Engineer: The surface this nanobody covers on thioredoxin from Motilimonas pumila is a largely hydrophobic patch of helices and loops, edged with polar and basic side chains.

Target: MMKKLILLFLLSFQAHAELNADMSVFFSYRCKPCEIMKQHLDTFAAKHQVDIHYIEVEQHPELCQQYRVTATPTLFVGEQKVEMKGLQSFQQLDQELLAMLAHLD

Starting binder: QVQLVETGGGLVQAGGSLRLSCATSGFTSKPPFVGWYRQAPGKERELVASIIFGDITLYADSVKGRFTISRDNAKNTISLEMNSLKPDDTAVYYCNIYYDGRGSYDNWGQGTQVTVSS

This is the structural model for those sequences.
Amino acid sequence: MMKKLILLFLLSFQAHAELNADMSVFFSYRCKPCEIMKQHLDTFAAKHQVDIHYIEVEQHPELCQQYRVTATPTLFVGEQKVEMKGLQSFQQLDQELLAMLAHLD
Amino acid sequence: QVQLVETGGGLVQAGGSLRLSCATSGFTSKPPFVGWYRQAPGKERELVASIIFGDITLYADSVKGRFTISRDNAKNTISLEMNSLKPDDTAVYYCNIYYDGRGSYDNWGQGTQVTVSS
Repeated sequence: MMKKLILLFLLSFQAHAELNADMSVFFSYRCKPCEIMKQHLDTFAAKHQVDIHYIEVEQHPELCQQYRVTATPTLFVGEQKVEMKGLQSFQQLDQELLAMLAHLD
Repeated sequence: QVQLVETGGGLVQAGGSLRLSCATSGFTSKPPFVGWYRQAPGKERELVASIIFGDITLYADSVKGRFTISRDNAKNTISLEMNSLKPDDTAVYYCNIYYDGRGSYDNWGQGTQVTVSS
């Protein structure tokens, strides 16, 4: 009885580290591209009324492991990682973010 | 270790042009951030131009339209073309990069002096 309850609790506890905002941003304090992205995303969030949760990677190593975050900044819309490779402008990023946010509905 | 060498500074009259160059080494992949900073006497070092996430260019409002940042990944160089220079652009100019958590926060080159006379 107690072993099954402890195992179920441990599995449930480990499986419930979820991303709960419209967008999540994994960042580090000593990260220049993170600073630049935050400046941009603060404007984006205000304009489009988007909730953004900022996750400092050194304070949340288990989330980084669970979501395979190996570099900062790393952006998520819901549970889906945003592809940053090959972006030509912040306008292009915003178009991608809005398309991904529309799928959360 | 990342190595940074700035060249191309000098004395130029207002309205003139200069092209700065930054030789970079000590890394094997395209850095997600490269930037040019400047520091005038008695002021904090400020970012004036950058390339971020590979291809996005950003400029401080004070230099927008006059400065152009570029990079040549084959030669590991970062350039800053400066046109319509003003006395307020007088500073020591530094390049820097951020690379996989090993940014150069305390690893700066000697910089290159730009002096713009009126």

How does the binder sit there?

Analyst: Numbering each chain sequentially, binder F33 in CDR1 and I52 in CDR2 cover target P33 and I36. CDR2 also reaches target M84 and L87 through F90, while CDR3 lies by target R30 and C31. All structures and outcomes here are computed rather than measured, so real binding may differ.

Engineer: What do the swaps F33Y and I52S do?

Analyst: They are predicted to destabilize the complex greatly. Both original residues cover target P33 and I36, and the variant has no reliable placement. Hydroxyls may suit this nonpolar spot poorly.

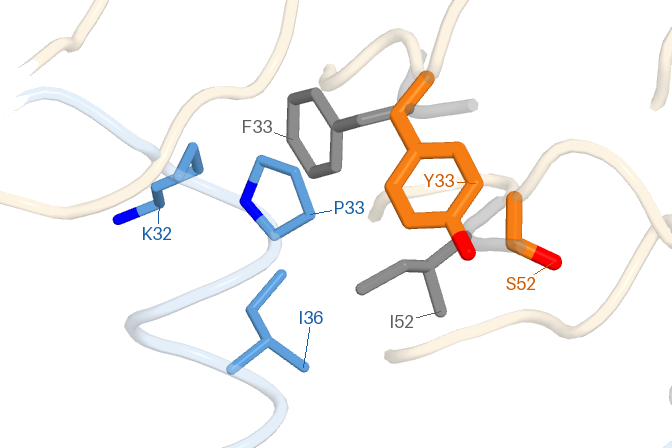
F33Y and I52S overlaid on the reference pose by target K32, P33 and I36, with old side chains gray, new ones orange and target residues blue. Only one of the repeated predictions is pictured each time, with dashes for its possible hydrogen bonds; the text goes by what most predictions agree on, which may be fewer bonds.

Engineer: And F53I with I56L, in CDR2?

Analyst: That is expected to hurt badly. Binder F53 spans target M37, P73 and M84, and I56 lies along target L87 through F90. The new contacts are uncertain, but isoleucine may lack the ring's reach.

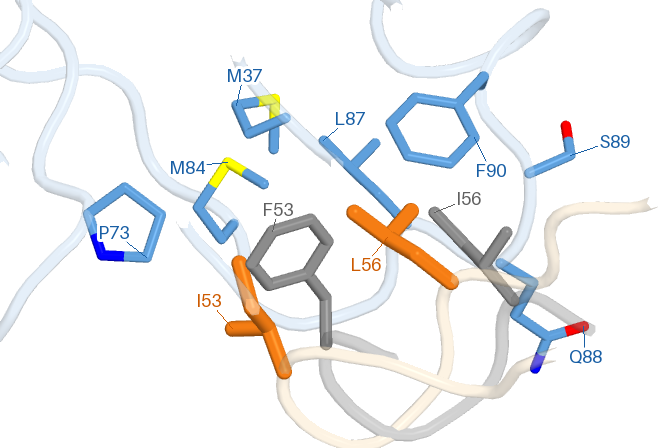
F53I and I56L with target M37, P73, M84 and L87 through F90.

Engineer: What about N96I and D100Q, in CDR3?

Analyst: Strong destabilization is predicted. Binder N96 has no consistent contact and D100 only grazes target T70, so the contacts don't explain why the binding mode becomes uncertain.

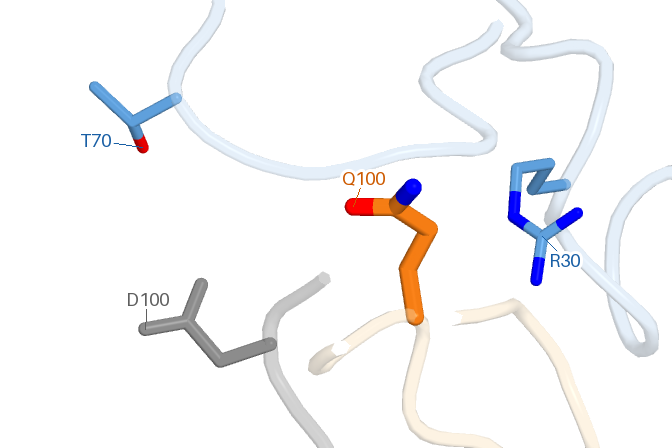
D100Q overlaid on the reference pose near target R30 and T70.

Engineer: Suppose F53I comes with T57I?

Analyst: This step is expected to hurt severely, leaving no dependable pose. Binder T57 has no lasting contact to lose, so suspicion falls on removing the F53 ring, though neither swap is isolated.

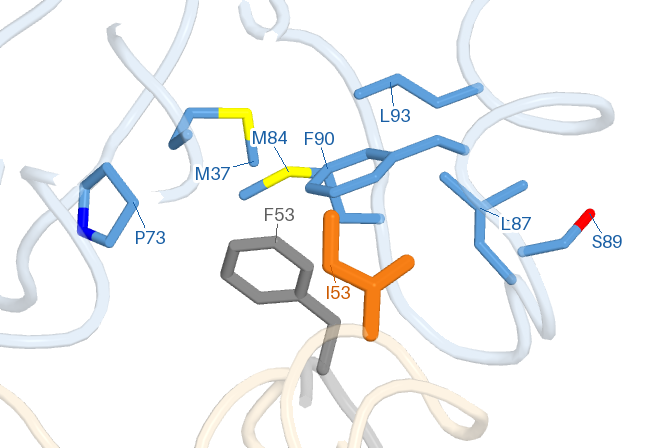
F53I among target M37, P73, M84 and F90.

Engineer: How do I56L, Y98W and S104G fare?

Analyst: They are predicted to stabilize the complex, and this becomes the reference, the design later steps build on. Binder L56 keeps isoleucine's packing and adds a backbone-to-backbone hydrogen bond with target L87. In CDR3, the larger W98 ring retains target C31 and P33, extends to R30 and K32, and hydrogen-bonds to the R30 backbone. Binder G104 brushes target K32, while binder Y105 gains a hydrogen bond to target E35. Any of these could contribute.

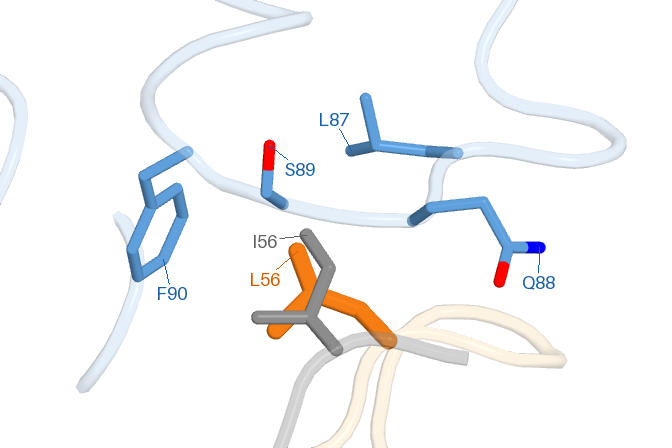
I56L beside target L87, Q88, S89 and F90.

Engineer: Next, P32I in CDR1 and L58Y in CDR2?

Analyst: The pair is expected to hurt greatly. Binder P32 skims target P33 and binder L58 rests on target F90; the variant cannot be placed reliably. Losing proline may loosen the loop, or tyrosine may crowd the interface.

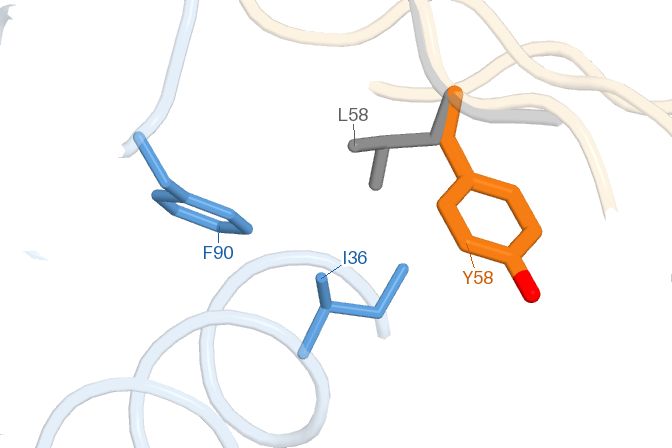
L58Y overlaid on the reference pose by target I36 and F90.

Engineer: And L58A with D100Q?

Analyst: These are expected to help, and both enter the reference. Binder Q100 hydrogen-bonds to target T72, including its backbone, where aspartate had no steady contact. Glutamine is longer and can donate hydrogen bonds, which plausibly suits this loop.

The small A58 only grazes target I36 and F90, and packing shifts: binder I52 picks up target F90 as F53 leaves it. Framework Y37 also gains a hydrogen bond to target K32. The credit cannot be divided between the swaps.

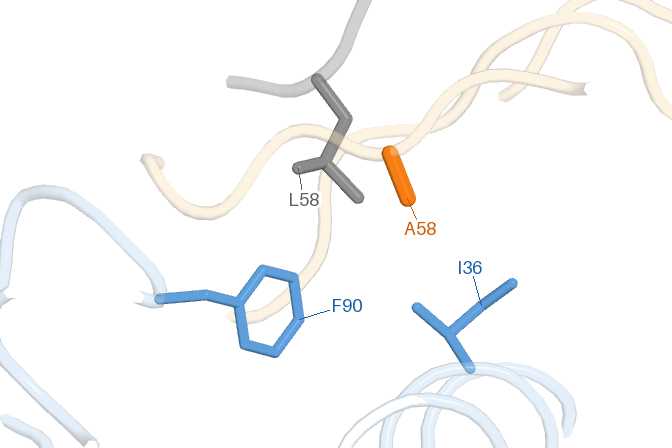
L58A next to target I36 and F90.

Engineer: What happens with F33L, N96I and Q100L?

Analyst: They are predicted to destabilize the complex sharply, with no trustworthy pose. Binder N96 now hydrogen-bonds to target K32, as Q100 does to target T72, and aliphatic side chains cannot do that. Leucine may also cover target P33 less well than phenylalanine.

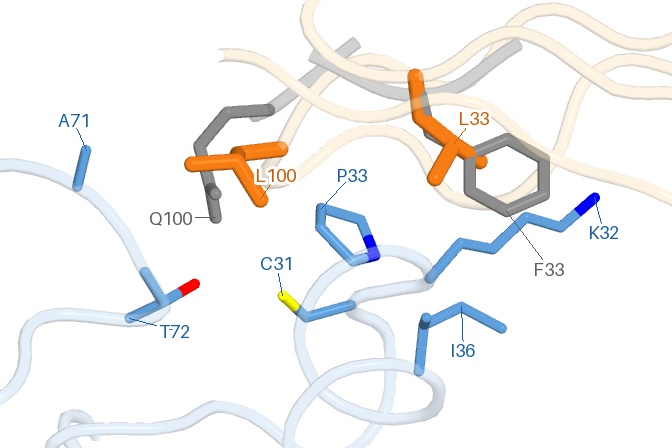
Q100L and F33L overlaid on the reference pose near target K32, P33, I36 and T72.

Engineer: How about F53I with N96I?

Analyst: That is expected to hurt, though less drastically. Binder I53 keeps target P73 and M84 but loses M37, and I96 gives up the hydrogen bond to target K32. Either loss could matter.

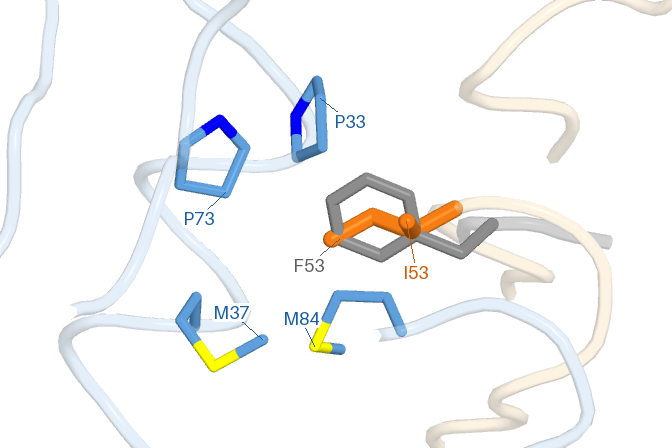
F53I with target P33, M37, P73 and M84.

Engineer: F33P and G104E?

Analyst: A large destabilization is predicted, and the new contacts are unresolved. Proline removes the ring covering target K32, P33 and I36 and constrains the backbone. Binder G104 hardly meets target R30, but its flexibility may matter to CDR3.

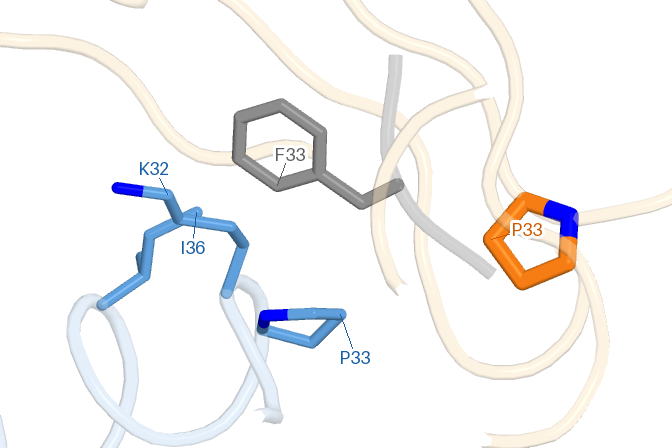
F33P facing target K32, P33 and I36.

Engineer: What of I52T and T57S, both in CDR2?

Analyst: They are expected to hurt considerably. Binder I52 sits against target P33, I36 and F90, whereas T57 just brushes F90. No clear pose emerges, but threonine is plausibly too small and polar to replace isoleucine there.

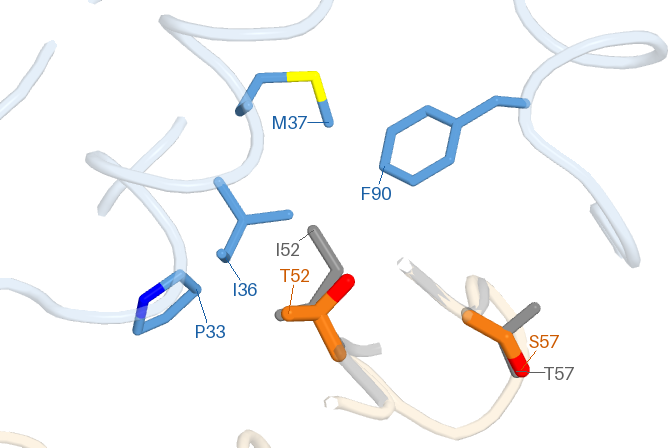
I52T and T57S overlaid on the reference pose by target P33, I36 and F90.

Engineer: And F53L, W98M and D106K?

Analyst: This step is predicted to destabilize the complex heavily, leaving its arrangement uncertain. Two packing rings disappear, and binder D106, now salt-bridged to target K32, becomes a positive charge that may repel that lysine.

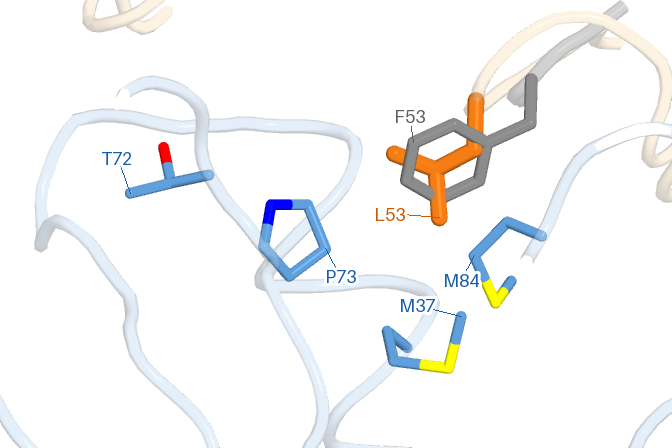
F53L near target M37, T72, P73 and M84.

Engineer: What follows from V34L in CDR1 with T57I?

Analyst: The pair is predicted to stabilize the complex and is carried into the reference. Binder position 34 has no consistent target contact before or after, and position 57 still only skims target F90. The contacts don't explain the gain.

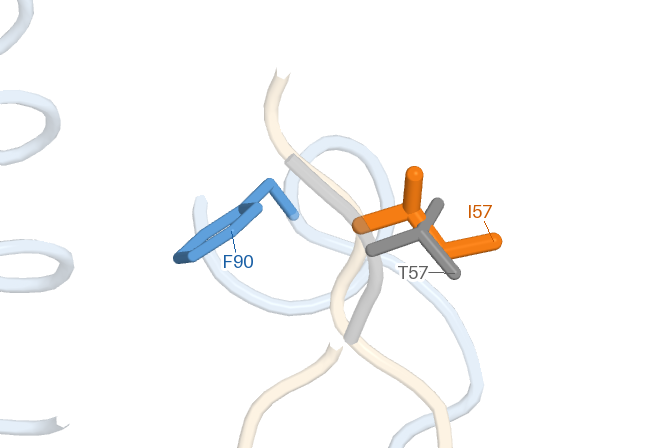
T57I beside target F90.

Engineer: Then P32F, D55T and I57V?

Analyst: They are expected to hurt a great deal, with no credible placement. Binder D55 leans on target Q88, while the other two make only glancing contact. Disturbing that packing or losing proline's rigidity might be responsible.

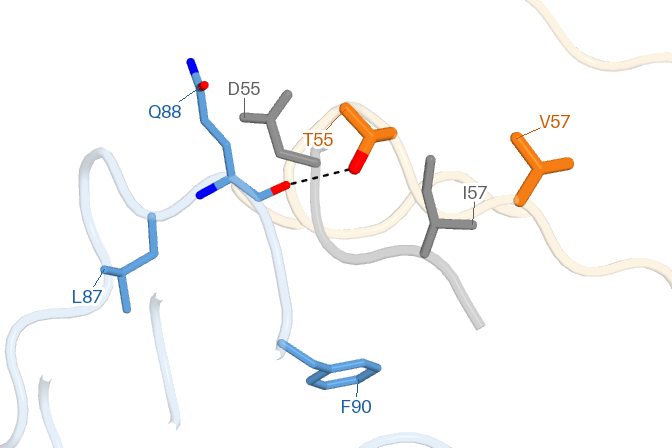
D55T and I57V by target L87, Q88 and F90.

Engineer: How does P32D with N96I do?

Analyst: Severe destabilization is predicted. Binder D32 grazes target P33 as proline did, and I96 lies against target K32 without asparagine's hydrogen bond. Binder Y37 also loses its bond to that lysine, and Q100 loses one to target T72. New packing, including binder L47 on target I36, apparently cannot compensate.

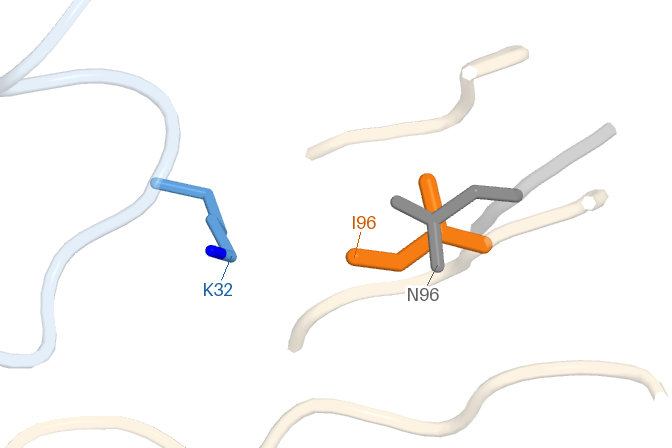
N96I next to target K32.

Engineer: What about F53G and Q100D?

Analyst: These are expected to hurt badly, and the pose is unresolved. Glycine leaves no side chain for target P73 and M84, while the shorter, charged aspartate may not reproduce glutamine's bonds to target T72.

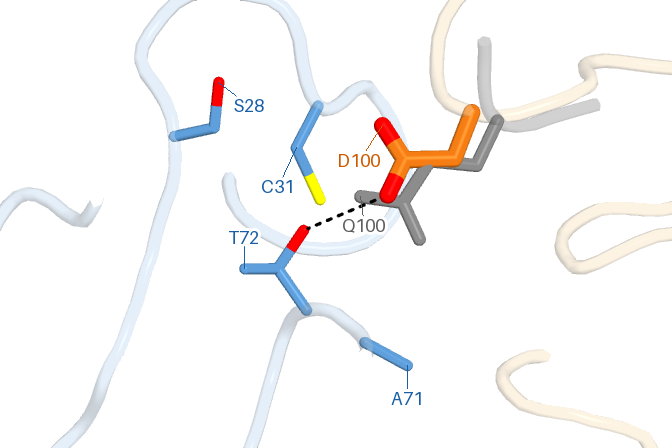
Q100D with target S28, C31, A71 and T72.

Engineer: And F33L, I52V and F53L?

Analyst: Together they are predicted to destabilize the complex greatly. The original residues cover target P33, I36, P73, M84 and F90. The variant stays hydrophobic yet has no reliable pose, suggesting that size and shape matter too.

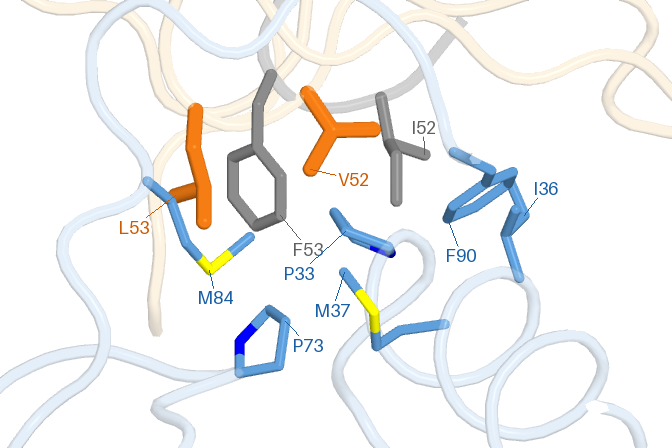
F53L and I52V among target P33, I36, P73, M84 and F90.

Engineer: P32W with L56I?

Analyst: That is expected to hurt substantially, with the new contacts unclear. Binder L56 lines target L87, S89 and F90, where isoleucine's different branching may fit less well. The starting design accommodates isoleucine, however, so replacing the CDR1 proline with bulky tryptophan may matter more.

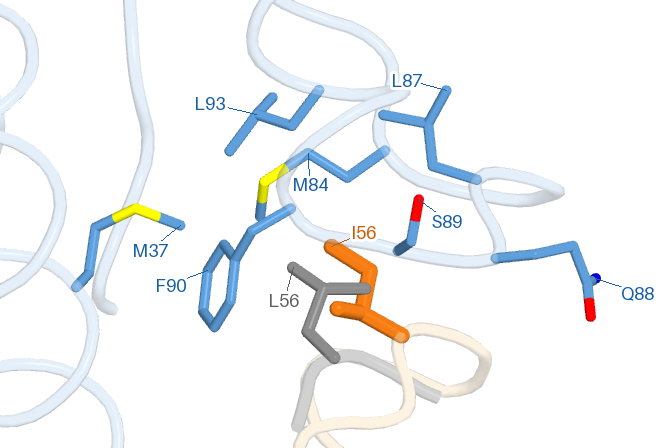
L56I alongside target L87, Q88, S89 and F90.

Engineer: Which design comes out best overall?

Analyst: The one carrying V34L, I56L, T57I, L58A, Y98W, D100Q and S104G, which together are predicted to stabilize the complex greatly relative to the start.

Final binder: QVQLVETGGGLVQAGGSLRLSCATSGFTSKPPFLGWYRQAPGKERELVASIIFGDLIAYADSVKGRFTISRDNAKNTISLEMNSLKPDDTAVYYCNIWYQGRGGYDNWGQGTQVTVSS

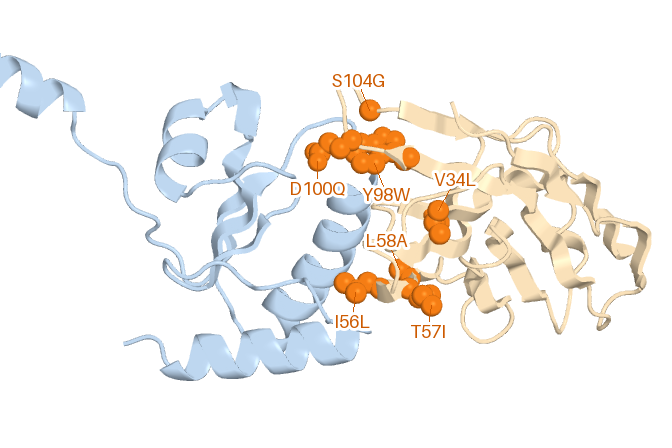
The whole final complex, with the target pale blue, the binder pale orange and side chains that differ from the start as orange spheres.

Engineer: So what does this target want from a binder?

Analyst: The predictions favor a substantial hydrophobic center: aromatic F33 and W98 over target K32 and P33, I52 against target P33, I36 and F90, a ring at 53 on target P73 and M84, and L56 along target L87, S89 and F90. Around it they favor polar partners, with Y37, N96 and acidic D106 engaging target K32, Q100 bonding to target T72, and D55 resting on target Q88.

They disfavor combinations that shrink the central side chains or make them polar, remove those polar partners, replace binder P32, or put tyrosine at binder position 58, where alanine is accommodated. Because every step combines swaps, each single-position preference remains an inference.